# Designing a minibinder for a G39P N-terminal domain protein

The target is the replicative helicase inhibitor G39P N-terminal domain-containing protein from Phascolarctobacterium.

Target sequence: MERPYVFMQRALVTFKAAGLHSPLAGPSQEEFWLQLWVERYGALEASLFTGCVKKLAGERYFPRLHDMDEAVQDAQKRLLLARRRTQEHRADCHEPDLFDQANSKRRVRELIEHLEKKFTLAAGQ

Starting binder: DRLDELRDELDAEFFASMHELWVEVTARNGLNRAVTRRILRLMLEAEDEFERRMREVRRRAAR

Computed backbone of the complex, before any changes:
């Protein structure tokens, strides 16, 4: 069986080969994108994943996570599969304390609030 | 649509900022698999929240 990372590399190549404009500014952002996709879609059945990639490659824009989420959700409905897994935090994880999760959550919240304000102002004129 | 163009700009800014945080965390913690998965999960939750908030802004503006 191929590793999930290889499937994500193929997806990225497929979207680029389809002529979709990639918003990814270089190899570091591409690696980050690959890691995000592995984490979110890496457990999907290979034929379901591949079908979704082909569908999105036929669209106009490079897919966002939510575009792929919708494609997966639609494909799962056709197969009568269990609901898409909600992201879970495992309380029994054995992790070092080098990662300041509270600080990272704060930075992310502030970023989202900042962008929301920008969009709100523009939408209000 | 101008709101669609602005939304694309905000998506790019959000992704670039998340990428910068990911780089900082992974540089500070090396290749620790547990830390890597935790920051990625946090970022996936952030993507979900960002999408929800952007949709709500658009919904309110469309009334």
């Amino acid at each position: 069986m191929e590793r999930p990372y290889v499937f994500m590399q193929r997806a990225l190549v497929t979207f680029k080969a389809a002529g979709l404009h990639s918003p990814l500014a270089g190899p570091s952002q591409e690696e980050f994108w690959l890691q995000l996709w592995v984490e979110r879609y890496g457990a999907l059945e290979a034929s379901l994943f591949t079908g979704c990639v082909k569908k999105l490659a036929g669209e106009r824009y490079f897919p966002r996570l939510h575009d792929m989420d919708e494609a997966v959700q639609d494909a799962q409905k056709r197969l009568l599969l269990a609901r898409r897994r909600t992201q879970e935090h495992r309380a029994d994880c054995h992790e070092p304390d080098l990662f300041d999760q509270a600080n990272s959550k704060r930075r992310v919240r502030e970023l989202i609030e900042h962008l929301e304000k920008k969009f709100t102002l523009a939408a209000g004129q | 649509d101008r709101l669609d163009e602005l939304r694309d700009e905000l998506d790019a800014e959000f992704f670039a900022s998340m990428h910068e945080l990911w780089v900082e965390v992974t540089a500070r913690n090396g290749l620790n698999r547990a830390v890597t998965r935790r920051i990625l999960r946090l970022m996936l939750e952030a993507e979900d929240e960002f999408e929800r908030r952007m949709r709500e802004v658009r919904r309110r503006a469309a009334r």

All structures and binding outcomes here come from computation, and none is a measurement.

## Along the two binder helices

Binder L10 rests on target K118 and F119, and binder V57 on target F119 and T120. Do L10Y and V57I leave binding better or worse than in the starting design, our first running best?

Far worse, by prediction. Both new side chains keep the old partners, and I57 adds target E116. The contacts do not explain the drop, though extra bulk around F119 may fit poorly.

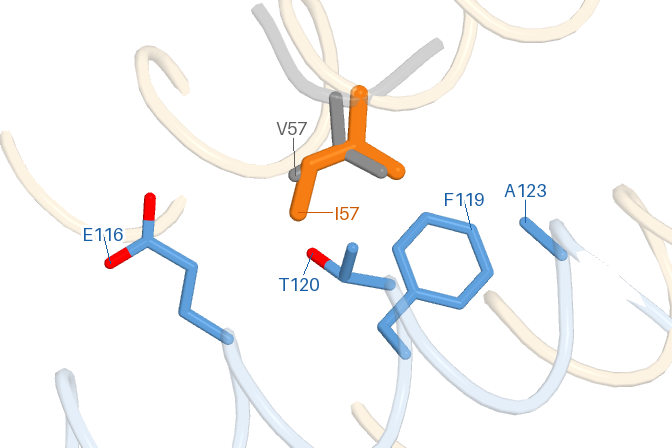
V57I beside target E116, F119, T120 and A123, with the old side chain gray, the new one orange and target residues blue. Here and below, any dashes link polar atoms that lie close in one sampled model; the text counts only contacts that most of the models share.

Binder S17 touches target L111, binder W22 lies against target F32, and binder A34 has no steady partner. Would a variant with S17W, W22I and A34F outcompete the running best?

No, it is predicted to lose heavily. W17 adds target R107 and V108, but neither I22 nor F34 holds a contact. The binder shifts, and its D11 loses a salt bridge to target R64. Crowding at 17 or the missing ring at 22 could be responsible.

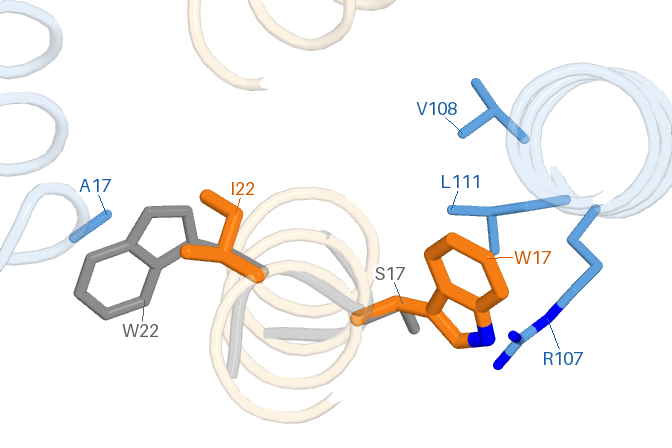
S17W and W22I with target R107, V108 and L111, the old binder overlaid on the new pose.

Binder L21 meets target S104, and binder M43 meets target F32. Is binding better after L21M and M43L?

Better, yes, in the prediction, and both mutations carry forward. M21 extends to target R107 and V108, while L43 stays on F32. Binder L40 gains F32 and binder A46 gains V108, although binder M18 loses V108 and L111. Flexible methionine may follow the target helix more closely, but either mutation could supply the gain.

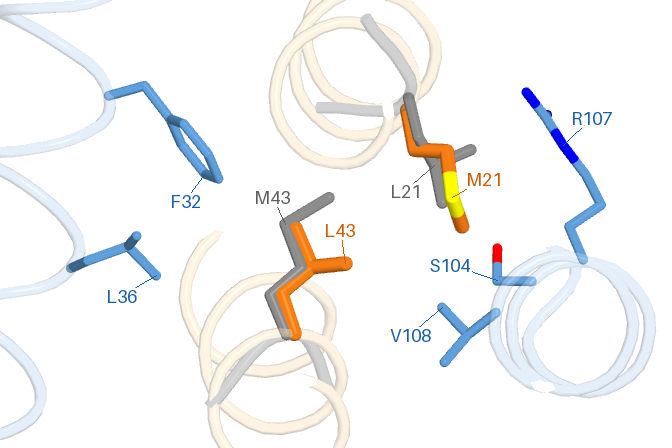
L21M and M43L among target F32, L36, S104, R107 and V108.

Binder A46 now sits against target V108, while binder R53 touches target I112 and forms a salt bridge with E116. Do A46D and R53H improve or weaken the running best?

Predicted binding is much weaker, and no reliable pose emerges. Aspartate would put a charge against hydrophobic V108, and the shorter, mostly neutral histidine is unlikely to preserve the salt bridge.

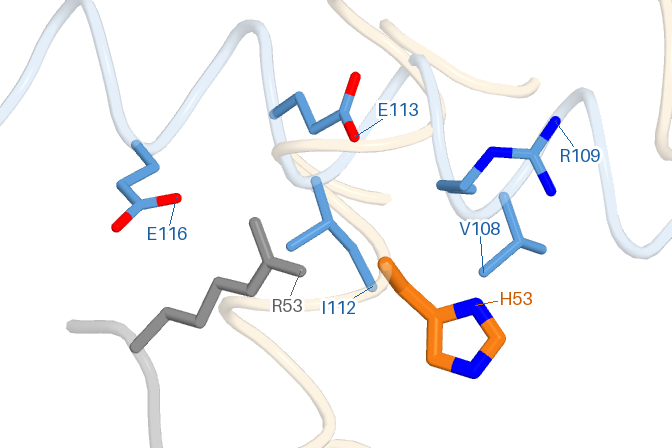
R53H near target I112, E113 and E116, with the variant placed on the earlier pose.

Binder L6 touches target F119, and binder M21 spans target S104, R107 and V108. Would L6F with M21W outcompete the running best?

No, it is expected to fall far behind. F6 adds target K118 and A122, while W21 trades V108 for F99. Binder L40 loses target F32, and binder R41 loses its salt bridge to target E39. The larger rings may disturb packing further along the interface.

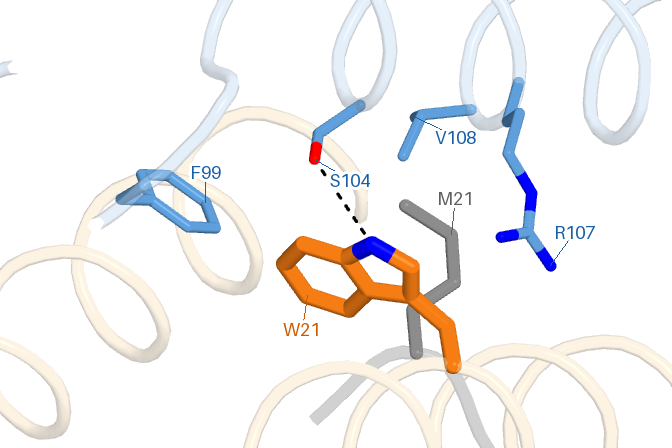
M21W beside target F99, S104, R107 and V108.

Binder L3 covers target F119, A122 and A123, binder N29 hydrogen-bonds to the backbone of target L98, and binder L44 lies on target L36, E39 and R40. Is binding better after L3I, N29E and L44R?

No, it is modelled as far worse, with no dependable placement of the binder. Glutamate cannot donate asparagine's hydrogen bond, and arginine would bring positive charge near target R40. Either could contribute.

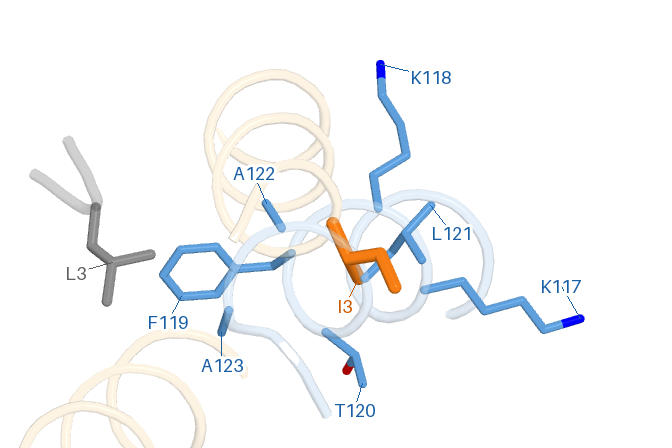
L3I near target F119, A122 and A123, with the variant superposed on the earlier pose.

Binder F14 covers target L111, I112 and L115, while binder A34 only grazes target C93. Do F14L and A34L make binding stronger or weaker?

Much weaker, the prediction says, and the binder's position is again uncertain. Leucine may be too small to cover this hydrophobic patch, though a penalty from A34L cannot be excluded.

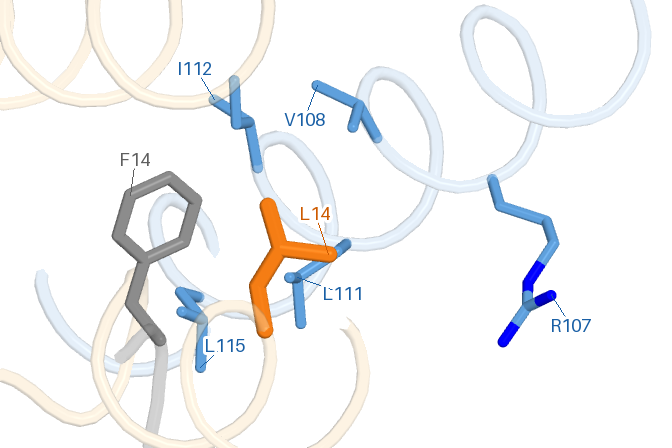
F14L facing target L111, I112 and L115, with the variant set on the earlier pose.

## The second helix and its target partners

Binder R37 forms a salt bridge with target E39. Binder R38 forms one with target D97, touches F99 and hydrogen-bonds to Q101. Would R37H with R38M outcompete the running best?

No, a large loss is predicted. H37 touches target E88, and M38 touches P96 and Q101, with neither salt bridge surviving. Binder V25 and V35 also leave target F99. Losing polar links probably loosens the hold on this loop.

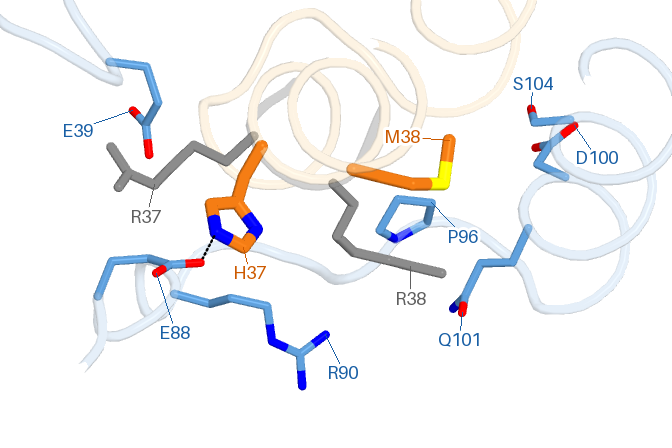
R37H and R38M with target E39, E88, P96 and Q101.

Binder L40 nestles among target F32, Q35, L36 and E39. Binder M54 touches target E116 and F119, and binder V57 touches F119 and T120. Is binding better after L40K, M54F and V57H?

No, computed binding is far worse. K40 gains a hydrogen bond to Q35 and a salt bridge to E39 but loses F32. F54 keeps only F119, and H57 hydrogen-bonds to E116. The new polar links apparently fail to repay the disturbed packing.

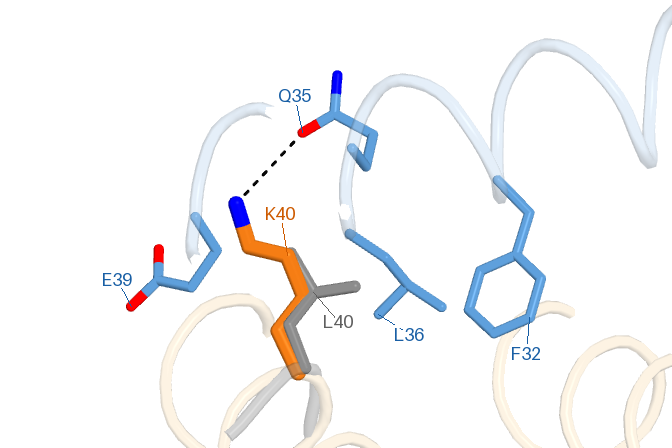
L40K among target F32, Q35, L36 and E39.

Binder R53 touches target I112 and pairs with E116, while binder M54 lies on E116 and F119. Do R53H and M54Y leave binding better or worse?

Considerably worse, as modelled. H53 hydrogen-bonds to target T120 and the E116 backbone but gives up I112 and the salt bridge. Y54 keeps only F119. As with F54, binder F14 loses I112 and binder R7 loses F119, hinting that a ring at 54 disrupts its surroundings.

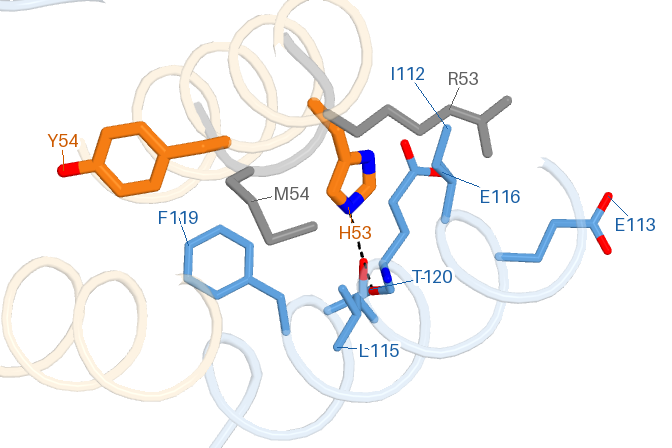
R53H and M54Y beside target I112, E116, F119 and T120.

Binder R38 engages target D97, F99 and Q101, binder L42 touches target S104 and K105, and binder E47 touches target L65. Would R38Q, L42I and E47Q together outcompete the running best?

Yes, they are predicted to, and this variant becomes the running best. Q38 gives up the salt bridge but keeps F99 and the Q101 hydrogen bond, and adds a bond to the target L98 backbone. I42 touches F99, Q101 and K105, while Q47 stays on L65. Hydrogen bonding at 38 may matter more than charge, though no mutation is tested alone.

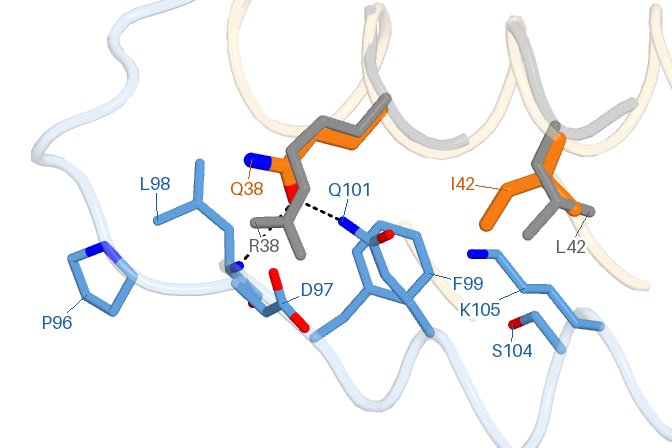
R38Q and L42I beside target D97, L98, F99, Q101 and K105.

## Around target F32 and F119

Binder L6 touches target F119, binder F15 spans target L24, Q29, F32 and W33, and binder M18 meets F32. Is binding better after L6I, F15M and M18A?

No, it is predicted to be worse. I6 adds target A122 and A18 keeps F32, but M15 only brushes F32 and L36. Removing the ring from this aromatic patch is the likeliest cost.

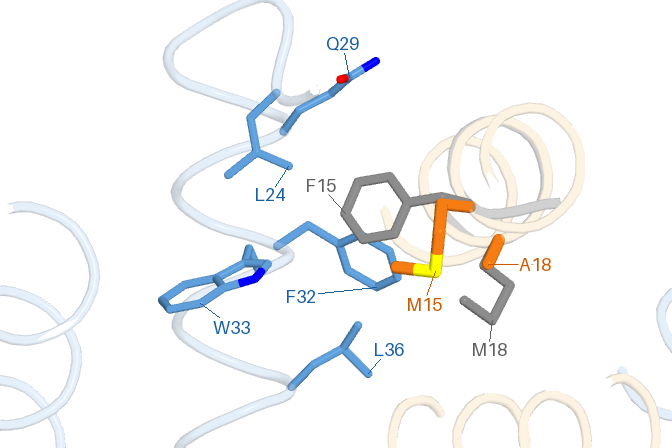
F15M and M18A with target L24, Q29, F32, W33 and L36.

Binder I39 rests on target F99, and binder A61 hardly reaches target A123. Do I39M and A61F help or hurt?

Neither; predicted binding looks about equal, and the running best stays. M39 adds target S104, and F61 covers T120, A123 and G124. Binder N29 and I42 lose F99 while binder V35 regains it, so gains and losses may cancel.

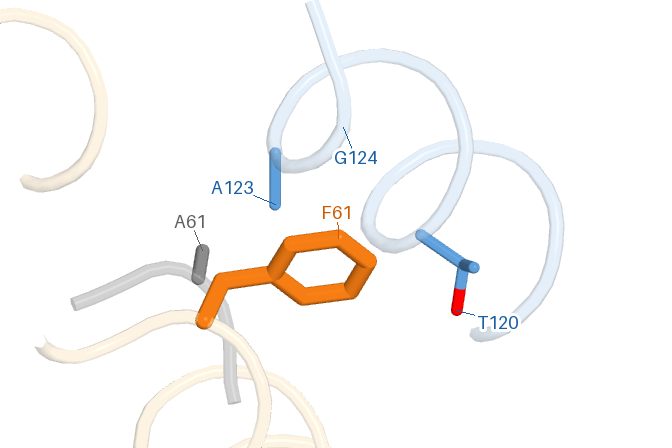
A61F against target T120, A123 and G124.

Binder F50 covers target I112 and L115, and binder V57 touches target F119 and T120. Would F50V with V57D outcompete the running best?

No, it is expected to lose. V50 keeps only I112. D57 hydrogen-bonds to T120 but sits near the like charge of target E116. Reduced hydrophobic cover and repulsion are both plausible causes.

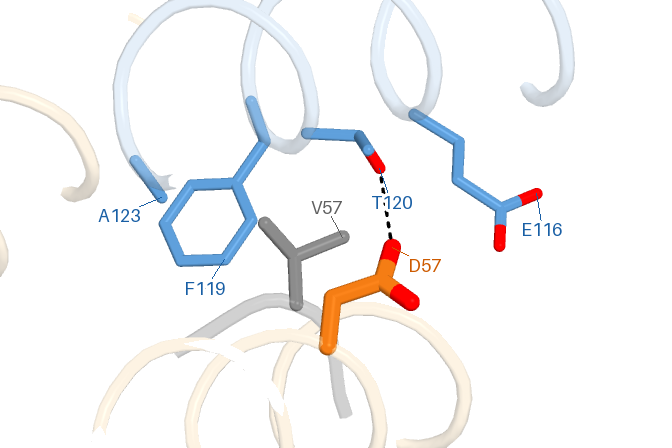
V57D near target E116, F119, T120 and A123.

## Near target R40 and the F99 loop

Binder A16 skims target Q29, and binder L44 touches target L36, E39 and R40. Is binding better after A16R and L44S?

Not better; it is essentially unchanged in the prediction, so neither is kept. R16 remains peripheral, and S44 hydrogen-bonds to R40. That bonding may offset the lost packing, in a way the earlier arginine at 44 might not.

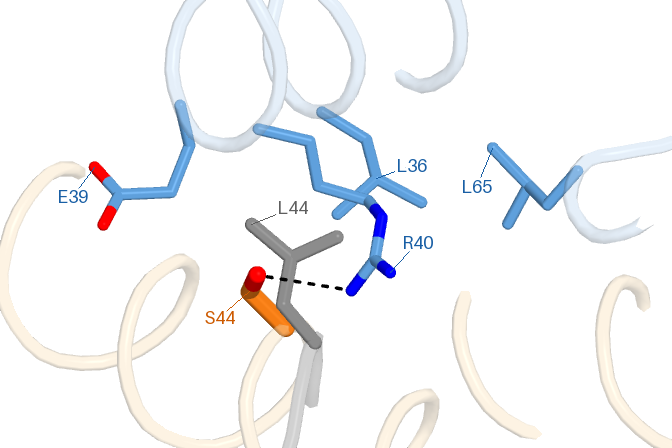
L44S beside target L36, E39, R40 and L65.

Binder Q38 touches target F99 and hydrogen-bonds to Q101 and the L98 backbone, while binder M54 touches target E116 and F119. Do Q38L and M54R leave binding better or worse?

Far worse, by prediction, with no trustworthy pose. Leucine, like methionine before it, cannot make glutamine's hydrogen bonds. Arginine at 54 may also suit F119 poorly.

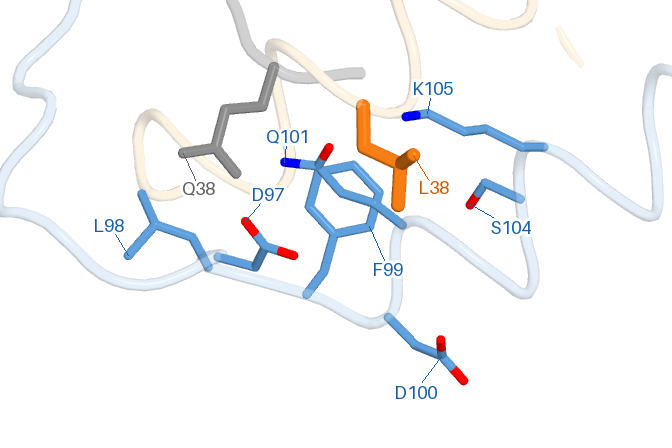
Q38L near target L98, F99 and Q101, with the variant overlaid on the earlier pose.

Binder W22 touches target F32, and binder D48 forms a salt bridge with target R40 while lying close to target D69. Would W22F with D48A outcompete the running best?

Yes, it is modelled to, and both mutations are kept. F22 holds F32 and adds Q35, whereas the earlier I22 held nothing, suggesting that a compact ring fits here. A48 only brushes target R40 and L65. Relieving repulsion from D69 may compensate for the lost salt bridge.

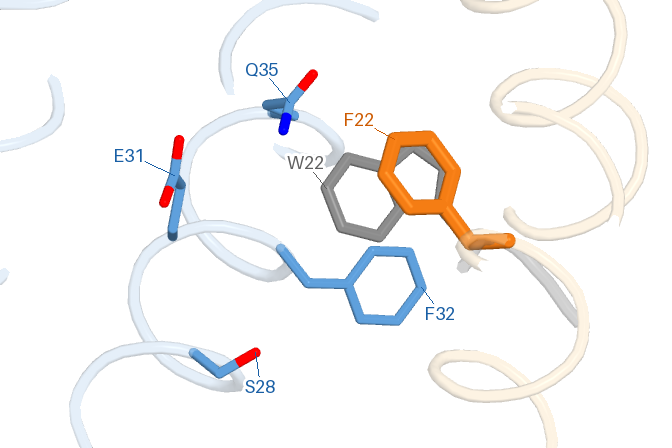
W22F beside target S28, E31, F32 and Q35.

## What this target wants

The best design overall carries L21M, W22F, R38Q, L42I, M43L, E47Q and D48A. It is predicted to bind far better than the starting design, with a confidently modelled interface.

Final binder: DRLDELRDELDAEFFASMHEMFVEVTARNGLNRAVTRQILRILLEAQAEFERRMREVRRRAAR

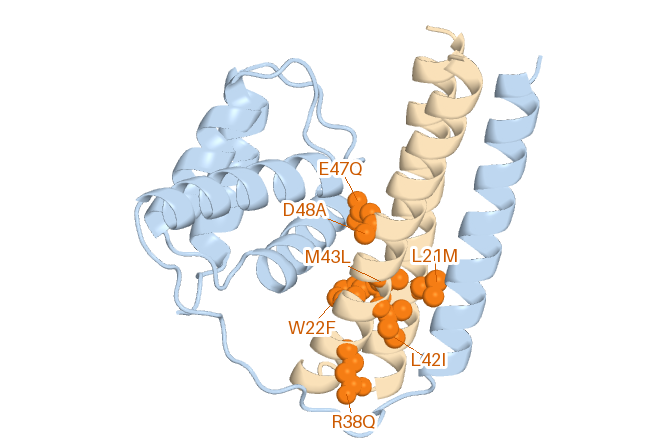
The final complex, with the target pale blue, the binder pale orange and side chains changed from the start as orange spheres.

Every round combines mutations, so preferences at single positions are inferences. The predictions favor hydrophobic cover around target F32, from binder F15, M18, F22, L40 and L43. Along the long target helix from V108 to F119, they favor aromatic binder F14 and F50, flexible M21 and M54, small A46 and V57, and leucines at 3, 6 and 10.

At the target's F99 loop, they favor a hydrogen-bonding side chain at binder position 38, with glutamine in the best design, surrounded by hydrophobic V25, V35, I39 and I42. Salt bridges border these patches, joining binder R37 and R41 to target E39, binder R53 to target E116, and binder D11 to target R64.

The predictions argue against shrinking the binder's rings at 14, 15 or 50, adding rings at 6, 10, 17, 21 or 54, placing charge at 40, 46 or 57, making 38 nonpolar, or putting histidine at 53. Extra contacts alone, as at 61, need not improve predicted binding.